# Where two helices meet a loop: mutating a minibinder against a UPF0102 protein

The target is UPF0102 protein A3J54_00690, from Candidatus Ryanbacteria. The binder is a 91-residue helical minibinder.

Target sequence: MYSIKRKKGNVGEDIVVSYLENVGFKILDRNYLKKCGEIDVVAEKSKKVYFIEVKSSVLSSFNGFSETNDIEHWKIIVLDEPSSVSCETEDGVFNPVWNMTNKKKSSFSKIIKTYLADKYGEAMPEFQIDLVSVLLDFYKKIAYINRIENVLLENN

Starting binder: DEDEEEARRLFSGARTLRERLSRLVSVYLAAQMLARSPEERDYLARLFRLARDNLKEAARGGERARERVRKVITYVARLIRFVRSRARRRR

Structure prediction before any mutation:
Amino acid sequence: MYSIKRKKGNVGEDIVVSYLENVGFKILDRNYLKKCGEIDVVAEKSKKVYFIEVKSSVLSSFNGFSETNDIEHWKIIVLDEPSSVSCETEDGVFNPVWNMTNKKKSSFSKIIKTYLADKYGEAMPEFQIDLVSVLLDFYKKIAYINRIENVLLENN
Amino acid sequence: DEDEEEARRLFSGARTLRERLSRLVSVYLAAQMLARSPEERDYLARLFRLARDNLKEAARGGERARERVRKVITYVARLIRFVRSRARRRR
Repeated sequence: MYSIKRKKGNVGEDIVVSYLENVGFKILDRNYLKKCGEIDVVAEKSKKVYFIEVKSSVLSSFNGFSETNDIEHWKIIVLDEPSSVSCETEDGVFNPVWNMTNKKKSSFSKIIKTYLADKYGEAMPEFQIDLVSVLLDFYKKIAYINRIENVLLENN
Repeated sequence: DEDEEEARRLFSGARTLRERLSRLVSVYLAAQMLARSPEERDYLARLFRLARDNLKEAARGGERARERVRKVITYVARLIRFVRSRARRRR
């Protein structure tokens, strides 16, 4: 199987943004990048701010299928085929579990603090950190989406 | 008590509401990264809300400002206690 060449814009991220908007989120920022770190998506719902990490993978092998036996509980979205002509995605085995290294945790904490200071200051909102996993099936033109709220800290 | 002393130290030298909120976010994020259940995360989020609201009210001044500061210290001390208890278990 030939790899899909990366291009501007992340198909998985675009799908997450559309999904979040469809379920009532307002997208505040995408790819918020500073020296101290990066946030994939920042969204708001009911005055609460969501800092969202997006992990996407392409369903390209039978092994990925067997590791996703519980995807029946995931949200399914039909992909919009004509408007996503040039897309770059992550190739490889689906990985539904998000683990941060200590270095990534420190960087993510710093960028969140920077965002809150820059955008809210003294009007500090409630916020949380979510992981949204996307499994892309380009053949069936569907995406499986799973949102893990208040990301668990993994200590291994 | 030790957790309240650490909470006071956390805000030592923080001159503005912005600085105090930033330090509150730091301890809150540290606690949230150690939470293991939705119930724990809800508890920590409640402590954050209470501390944030009392910090904002204390910054407005007035006769109740000292009472608001005492409440901030109480809630932040609970966040610190949570972090300390979980950091020790990881050893």

The binding effects described here, like the structures, are computed; plausible as they may be, they are only predictions.

In the starting model, the binder's helices 2 and 3 lie against the target. Helix 2 supplies a largely apolar strip: Leu17, Leu21, Val25, Tyr28, Leu29 and Met33. These residues meet target residues that include Lys113, Leu116, Glu122, Met124, Phe127 and Leu153. On the same helix, Arg18 hydrogen-bonds to the backbone of target Ala117, and Ser26 to Lys113.

Helix 3 is more polar. Arg49 forms a salt bridge with target Glu126, while the side chains of Arg52 and Lys56 hydrogen-bond to the backbone of target Met124. Phe48 packs against Met124 and Phe127, and Arg41 rests on Asn150 and Leu152 in the target's C-terminal tail.

Each mutant below is compared with the incumbent, the best design so far, which is at first the starting binder.

## 1. Arg49→Ala/Lys56→Tyr

What happens when two basic residues on helix 3 become a small alanine and an aromatic tyrosine?

Prediction: binding is much weaker, and the incumbent stays. In the incumbent, Arg49 pairs with target Glu126 and Lys56 hydrogen-bonds to the backbone of Met124. The mutant has no reliable modelled pose, so its new contacts can't be read. Alanine cannot replace arginine's charge, a likely part of the problem, but the two mutations are not separated.

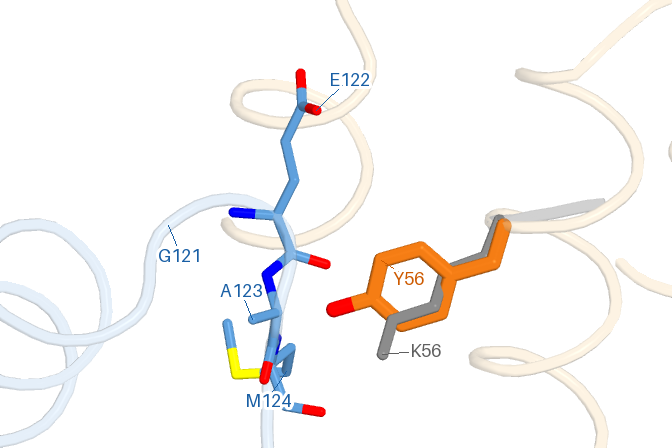
Close-up of Lys56→Tyr near target residues Gly121, Glu122, Ala123 and Met124, with the old side chain gray, the new one orange and the target blue. These views use one predicted model apiece and draw its polar contacts as dashes; only those that persist from model to model count as bonds in the text.

## 2. Arg18→Lys/Thr74→Arg

Can lysine stand in for arginine at position 18 of helix 2, while helix 4 gains an arginine at position 74?

Prediction: binding is weaker, so neither mutation is kept. Arg18 hydrogen-bonds to the backbone of target Ala117 and packs against Gly121. Lys18 only grazes Ala117, Gly121 and Glu122. Position 74 has no steady target contact before or after, so Arg18→Lys is the likelier cause. Keeping the positive charge is apparently not enough.

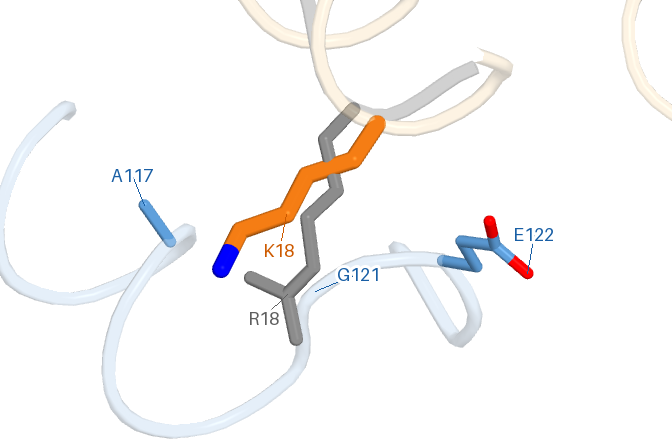
Close-up of Arg18→Lys with target residues Ala117, Gly121 and Glu122.

## 3. Ser26→Asn/Arg49→Ala

How does a larger polar residue at position 26 fare alongside alanine at position 49?

Prediction: this mutant is strongly deleterious to binding, and the incumbent is unchanged. Ser26 sits against target Lys113 and hydrogen-bonds to it, while Arg49 holds its salt bridge with Glu126. No trustworthy pose emerges for the mutant. Loss of the charge at position 49 may again contribute, but the effect of Asn26 alone stays unknown.

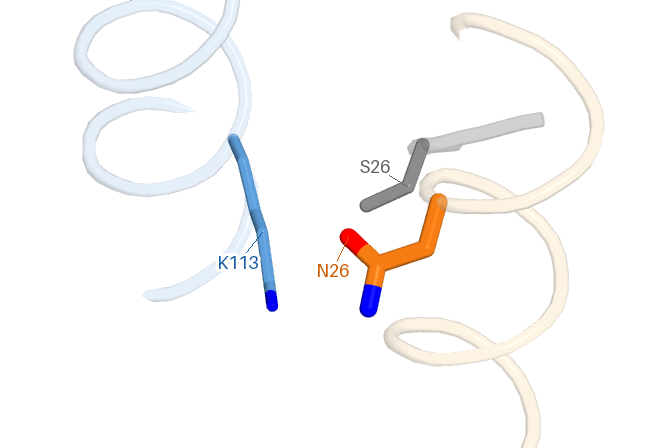
Close-up of Ser26→Asn beside target Lys113.

## 4. Arg18→Tyr/Leu21→Asn

What if helix 2 swaps a charged residue for an aromatic one, and an apolar residue for a polar one?

Prediction: binding is much weaker, and the starting binder remains the incumbent. Arg18 reaches target Ala117 and Gly121, and Leu21 packs on Glu122 and Met124. The mutant's placement on the target is too uncertain to interpret. Polar Asn21 is probably a poorer partner for Met124, though Tyr18 could be equally responsible.

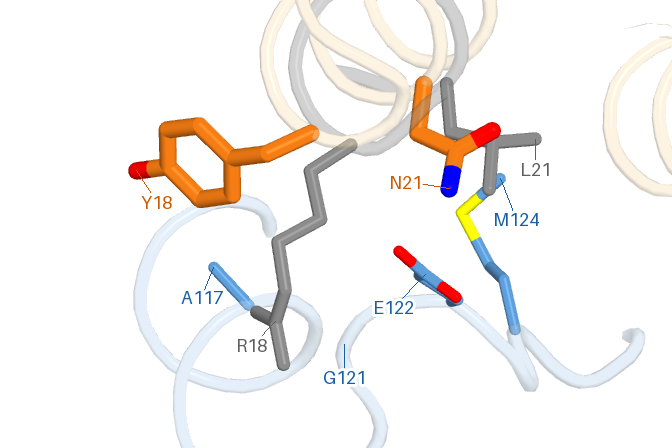
Close-up of Leu21→Asn and Arg18→Tyr with target residues Ala117, Gly121, Glu122 and Met124.

## 5. Ser26→Asp/Tyr28→Lys

Does an acid facing target Lys113 help when Tyr28, two residues along helix 2, becomes lysine?

Prediction: binding is weaker, and both mutations are dropped. Asp26 does form a salt bridge with Lys113. Lys28 still packs on target Phe127, as Tyr28 did, and adds a hydrogen bond to its backbone. Ser22, Leu29 and Arg41 gain contacts too. These gains don't explain the result; losing tyrosine's aromatic ring beside Phe127 may be one cost.

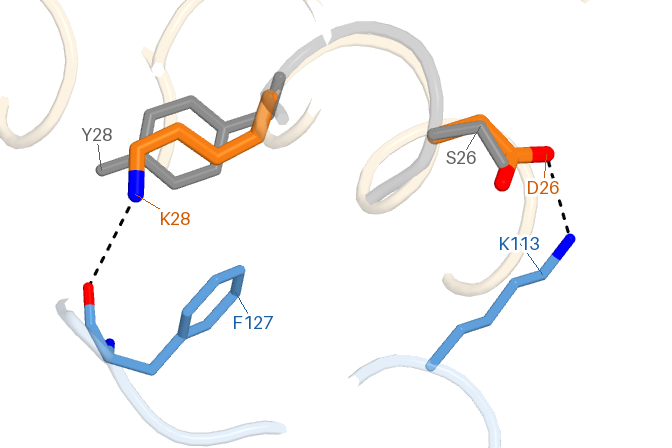
Close-up of Ser26→Asp and Tyr28→Lys with target residues Lys113 and Phe127.

## 6. Asp1→Ser/Ser22→Leu

What does an apolar leucine do at position 22 of helix 2, with a serine at the binder's first residue?

Prediction: binding is stronger, and this mutant becomes the incumbent. Ser22 has only a loose brush with target Lys113, whereas Leu22 packs on Ala117. Residue 1 has no steady target contact either way. The gain therefore plausibly comes from a larger apolar side chain meeting Ala117, though Asp1→Ser is not tested separately.

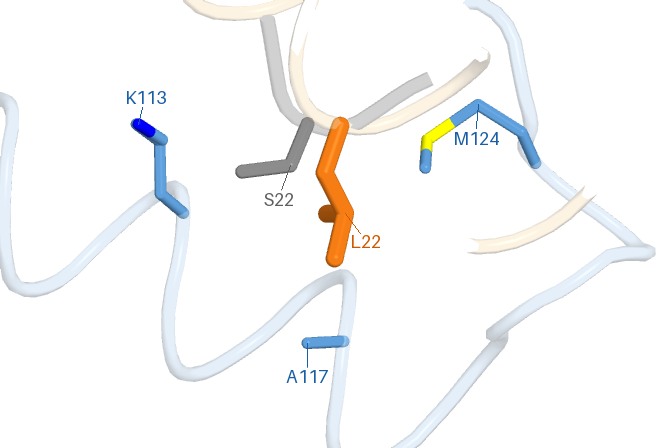
Close-up of Ser22→Leu with target residues Lys113, Ala117 and Met124.

## 7. Leu17→Phe/Met33→Gly

What if one end of the helix 2 strip gets bulkier and the other loses its side chain?

Prediction: the pair is strongly deleterious, and the incumbent from trial 6 stands. Phe17 still packs on target Glu122, as Leu17 did. Met33 packs on Leu153, but Gly33 has only faint contact with Leu152 and Leu153, and Arg18 loses its packing on Gly121. Glycine's missing side chain is a plausible main cost, but Phe17 is not cleared.

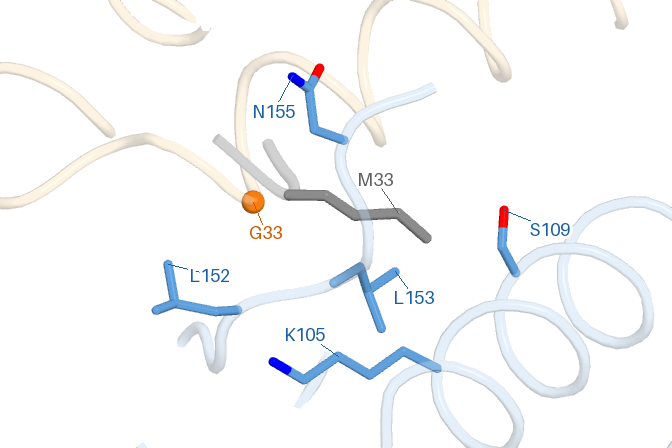
Close-up of Met33→Gly with target residues Lys105, Ser109, Leu152, Leu153 and Asn155.

## 8. Leu34→Ser/Arg36→Leu

How does the end of helix 2 and the loop after it respond to exchanging apolar and polar character?

Prediction: binding is weaker, and neither mutation is carried forward. Ser34 makes slight contact with target Asn150 and Leu152, where Leu34 has no steady contact. Leu36 packs on Asn150, while Arg36 merely brushes Leu152. Arg41 gains a salt bridge with Glu149, but Arg18 loses Gly121. Apolar Leu36 against polar Asn150 may be a poor match; the contacts don't settle it.

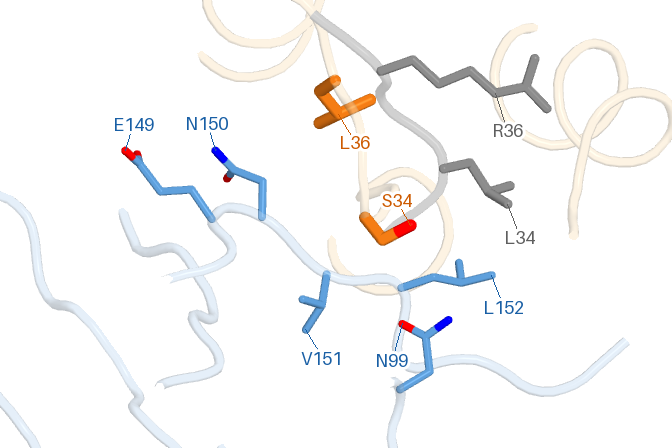
Close-up of Leu34→Ser and Arg36→Leu with target residues Asn99, Glu149, Asn150, Val151 and Leu152.

## 9. Arg18→His/Arg41→Lys

Can two arginines, one on helix 2 and one on helix 3, be replaced by other basic residues?

Prediction: binding is much weaker, and the incumbent holds. His18 packs on target Ala117 and Gly121 but lacks Arg18's hydrogen bond to the Ala117 backbone. Lys41 moves its hydrogen bond from the backbone of Asn150 to that of Val151 and touches more of the tail. Histidine's shorter reach may matter, but the contacts alone don't account for so large a drop.

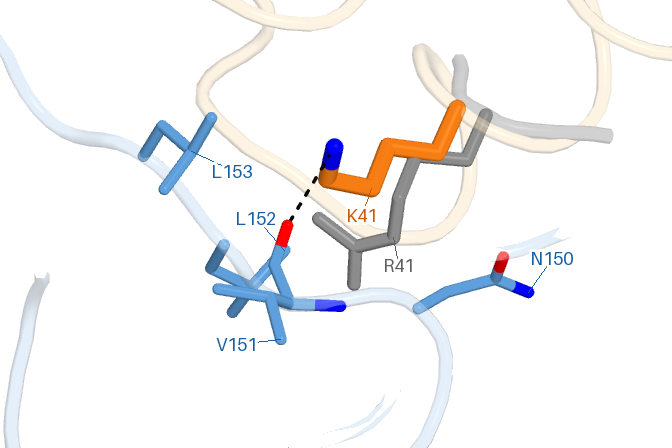
Close-up of Arg41→Lys with target residues Asn150, Val151, Leu152 and Leu153.

## 10. Phe48→Ile/Arg90→Ser

Is another apolar residue an adequate substitute for Phe48 on helix 3, when Arg90 near the binder's end also becomes serine?

Prediction: the mutant binds much more weakly and is set aside. Phe48 packs on target Phe127, and Arg90 on Asn156. With the mutations in place, the model no longer settles on a dependable pose. Isoleucine is apolar but not aromatic, which may suit Phe127 less well; Arg90→Ser could also contribute.

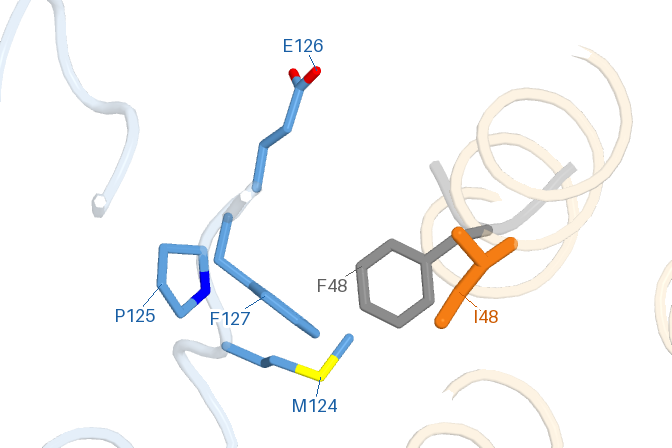
Close-up of Phe48→Ile with target residues Met124, Pro125, Glu126 and Phe127.

## 11. Gln32→Leu/Ser85→Arg

What follows from an apolar residue at position 32 of helix 2 and a charged one at position 85 of helix 4?

Prediction: this pair is beneficial, and the mutant becomes the new incumbent. Gln32 has no steady target contact, and Leu32 just grazes Leu153. Position 85 has none before or after. Leucine's apolar character may suit that edge, but such slight contact leaves the improvement largely unexplained.

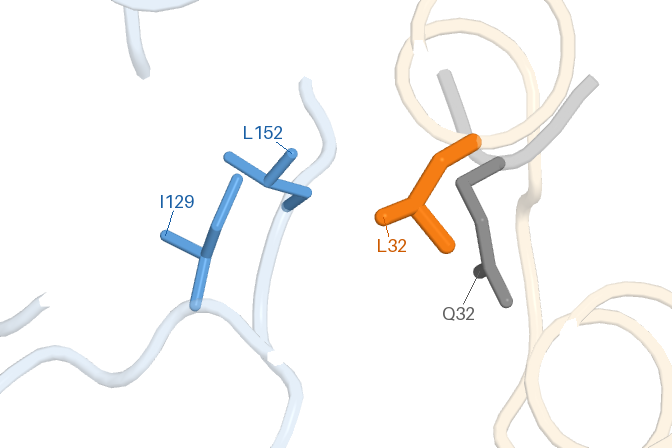
Close-up of Gln32→Leu with target residues Ile129 and Leu152.

## 12. Leu32→Val/Arg41→Gln

What if position 32 becomes a smaller apolar residue, and Arg41 an uncharged polar one?

Prediction: binding is stronger again, and both mutations join the incumbent. Val32 gives up the light touch on target Leu153. Gln41 keeps the hydrogen bond to the Asn150 backbone and packs on Leu152 as well as Asn150. Glutamine's polar side chain evidently can serve this tail without a charge, although the gain can't be assigned to either mutation alone.

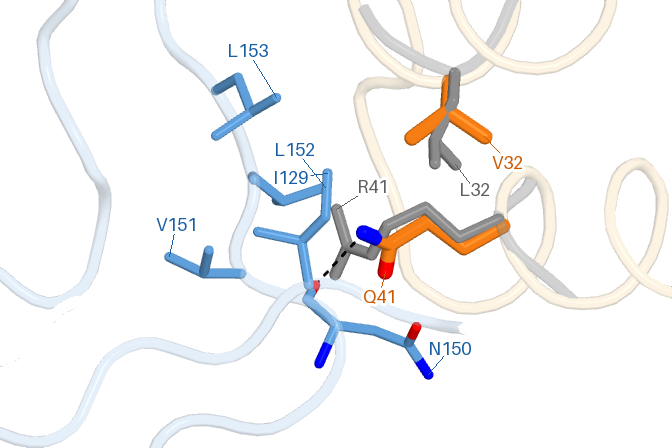
Close-up of Arg41→Gln and Leu32→Val with target residues Ile129, Asn150, Val151, Leu152 and Leu153.

## 13. Leu34→Phe/Arg52→Glu

What does reversing the charge at position 52 of helix 3 do, with a bulkier residue at position 34?

Prediction: the mutant is strongly deleterious, and the incumbent stays. Arg52 packs on target Met124 and hydrogen-bonds to its backbone. In the mutant the binder takes a different pose, where Glu52 pairs with Lys140 and hydrogen-bonds to Tyr144 but lies near like-charged Asp137. Phe34 loses Leu34's faint contact with Asn155. The charge reversal probably disfavors the original pose, though Phe34 may play a part.

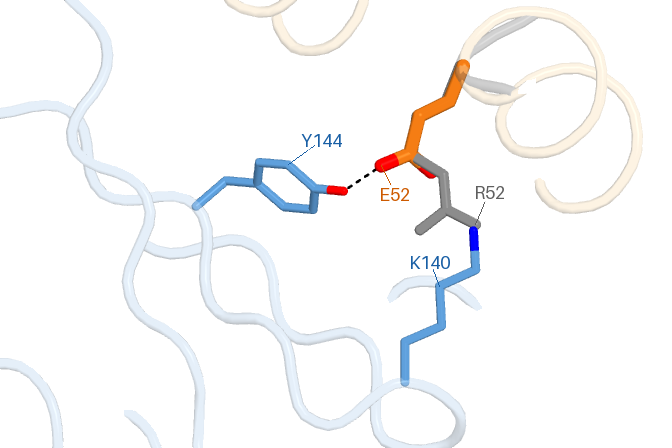
Close-up of Arg52→Glu with target residues Lys140 and Tyr144.

## 14. Leu21→Phe/Arg36→Gln

Does an aromatic ring improve on leucine at position 21, with an uncharged residue at position 36?

Prediction: binding is weaker, and the incumbent is retained. Leu21 packs on target Glu122 and Met124; Phe21 shifts to Met124 and Pro125. Gln36 still only skims the tail. Leu17 gains Met124 and Arg52 gains a salt bridge with Glu126, but Val25 loses Met124 and Lys56 loses its backbone hydrogen bond there. Phenylalanine's extra bulk may disturb these neighbors.

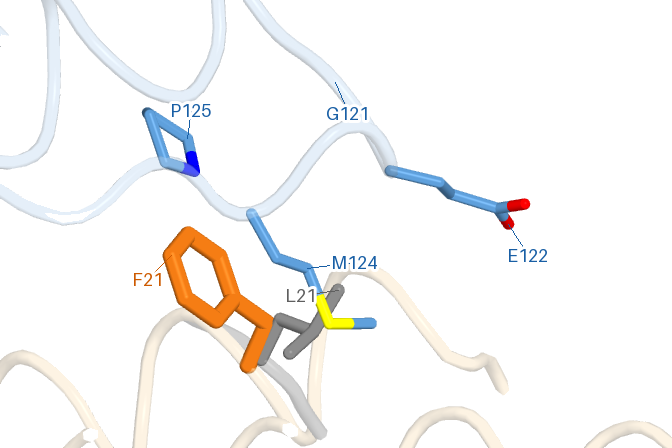
Close-up of Leu21→Phe with target residues Gly121, Glu122, Met124 and Pro125.

## 15. Leu22→Asp/Met33→Ile

Can a charge partner for target Lys113 replace Leu22, while Met33 becomes branched isoleucine?

Prediction: binding is much weaker, so the incumbent is unchanged. Asp22 forms the salt bridge with Lys113 but loses Leu22's packing on Ala117. Ile33 keeps Lys105 and Leu153 but loses Ser109. Nearby, Val25 loses Phe127, and Leu29 trades Ile112 for Lys113. A charged residue is probably a poor match for Ala117, but Ile33 may share the blame.

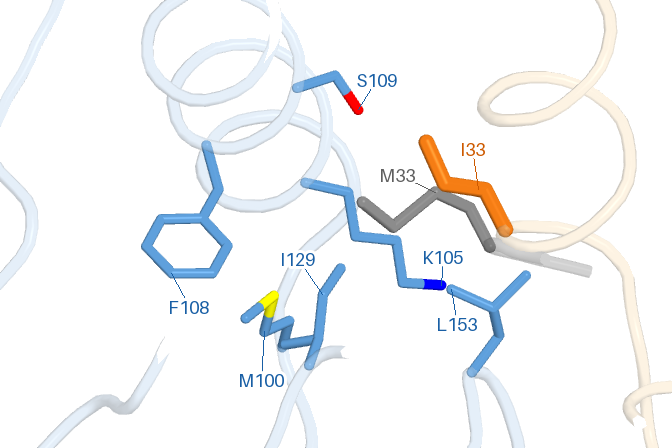
Close-up of Met33→Ile with target residues Met100, Lys105, Phe108, Ser109, Ile129 and Leu153.

## 16. Leu22→Ala/Arg49→Tyr

What if Leu22 shrinks to alanine and Arg49 becomes an aromatic residue?

Prediction: the combination is strongly deleterious and is not kept. Leu22 packs on target Lys113 and Ala117, and Arg49 pairs with Glu126. The mutant yields no pose firm enough to interpret. Tyrosine lacks the positive charge to pair with Glu126, and alanine offers less apolar surface; either loss could matter.

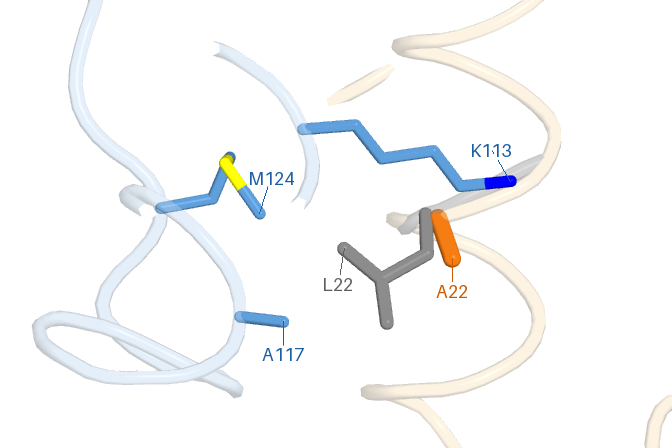
Close-up of Leu22→Ala with target residues Lys113, Ala117 and Met124.

## 17. Leu17→Val/Leu29→Ile

Are two leucines on helix 2 interchangeable with similar, branched apolar residues?

Prediction: binding is weaker, and the incumbent stands. Val17 still packs on target Glu122, and Ile29 still meets Ser109, Ile112 and Phe127. The one listed loss is elsewhere: Lys56's hydrogen bond to the Met124 backbone. The altered side-chain shapes may disturb the fit slightly, but the direct contacts don't show how.

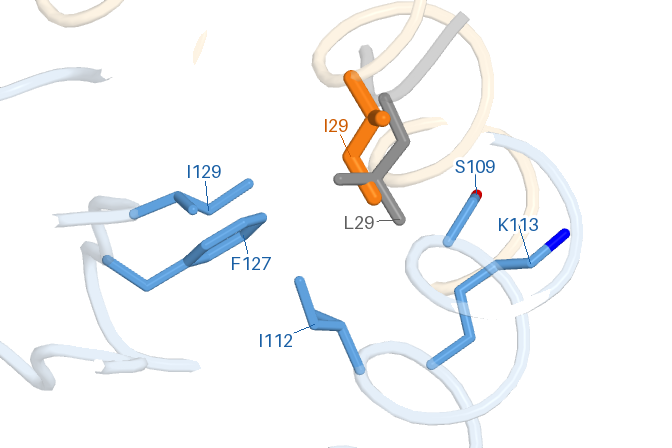
Close-up of Leu29→Ile with target residues Ser109, Ile112, Lys113, Phe127 and Ile129.

## The final design

The best design overall is the incumbent from trial 12. It carries Asp1→Ser, Ser22→Leu, Gln32→Val, Arg41→Gln and Ser85→Arg, and its predicted binding is much stronger than the starting binder's.

Final binder: SEDEEEARRLFSGARTLRERLLRLVSVYLAAVMLARSPEEQDYLARLFRLARDNLKEAARGGERARERVRKVITYVARLIRFVRRRARRRR

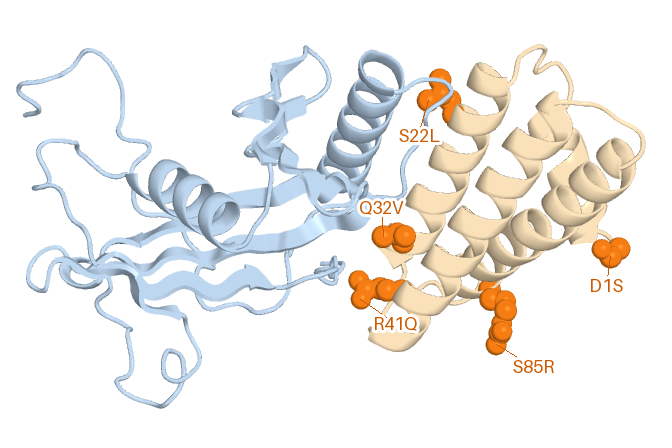
The whole final complex, with the target pale blue, the binder pale orange and the side chains that differ from the start shown as orange spheres.

## What this target wants from a binder

The predictions favor an apolar strip along helix 2. Leucine is preferred at position 22, where it meets target Lys113 and Ala117; serine, aspartate and alanine all appear in weaker designs. Leu17, Leu21, Leu29 and Met33 are also best left alone, since every mutant changing them is predicted to be worse, even with similar apolar replacements. Each of those changes came with another, so the individual costs remain uncertain.

Aromatic residues suit positions 28 and 48, beside target Phe127, though each was tested only once and in a pair.

On helix 3, the predictions favor a positive charge at position 49 to pair with target Glu126: both alanine and tyrosine accompany large losses. Arg52 and Lys56 reach the backbone of Met124, and an acid at position 52 goes with a changed pose. On helix 2, arginine is preferred at position 18 over lysine, tyrosine or histidine. Its hydrogen bond to Ala117 may not be essential, because the final model keeps only its packing on Gly121.

At position 41, facing the target's C-terminal tail, glutamine appears in the best design, while lysine appears in a much weaker mutant.

Two things are best avoided: trading apolar packing near Ala117 for a salt bridge with Lys113, and judging a mutation by its number of new contacts. Several mutants gain contacts and are still predicted to bind more weakly.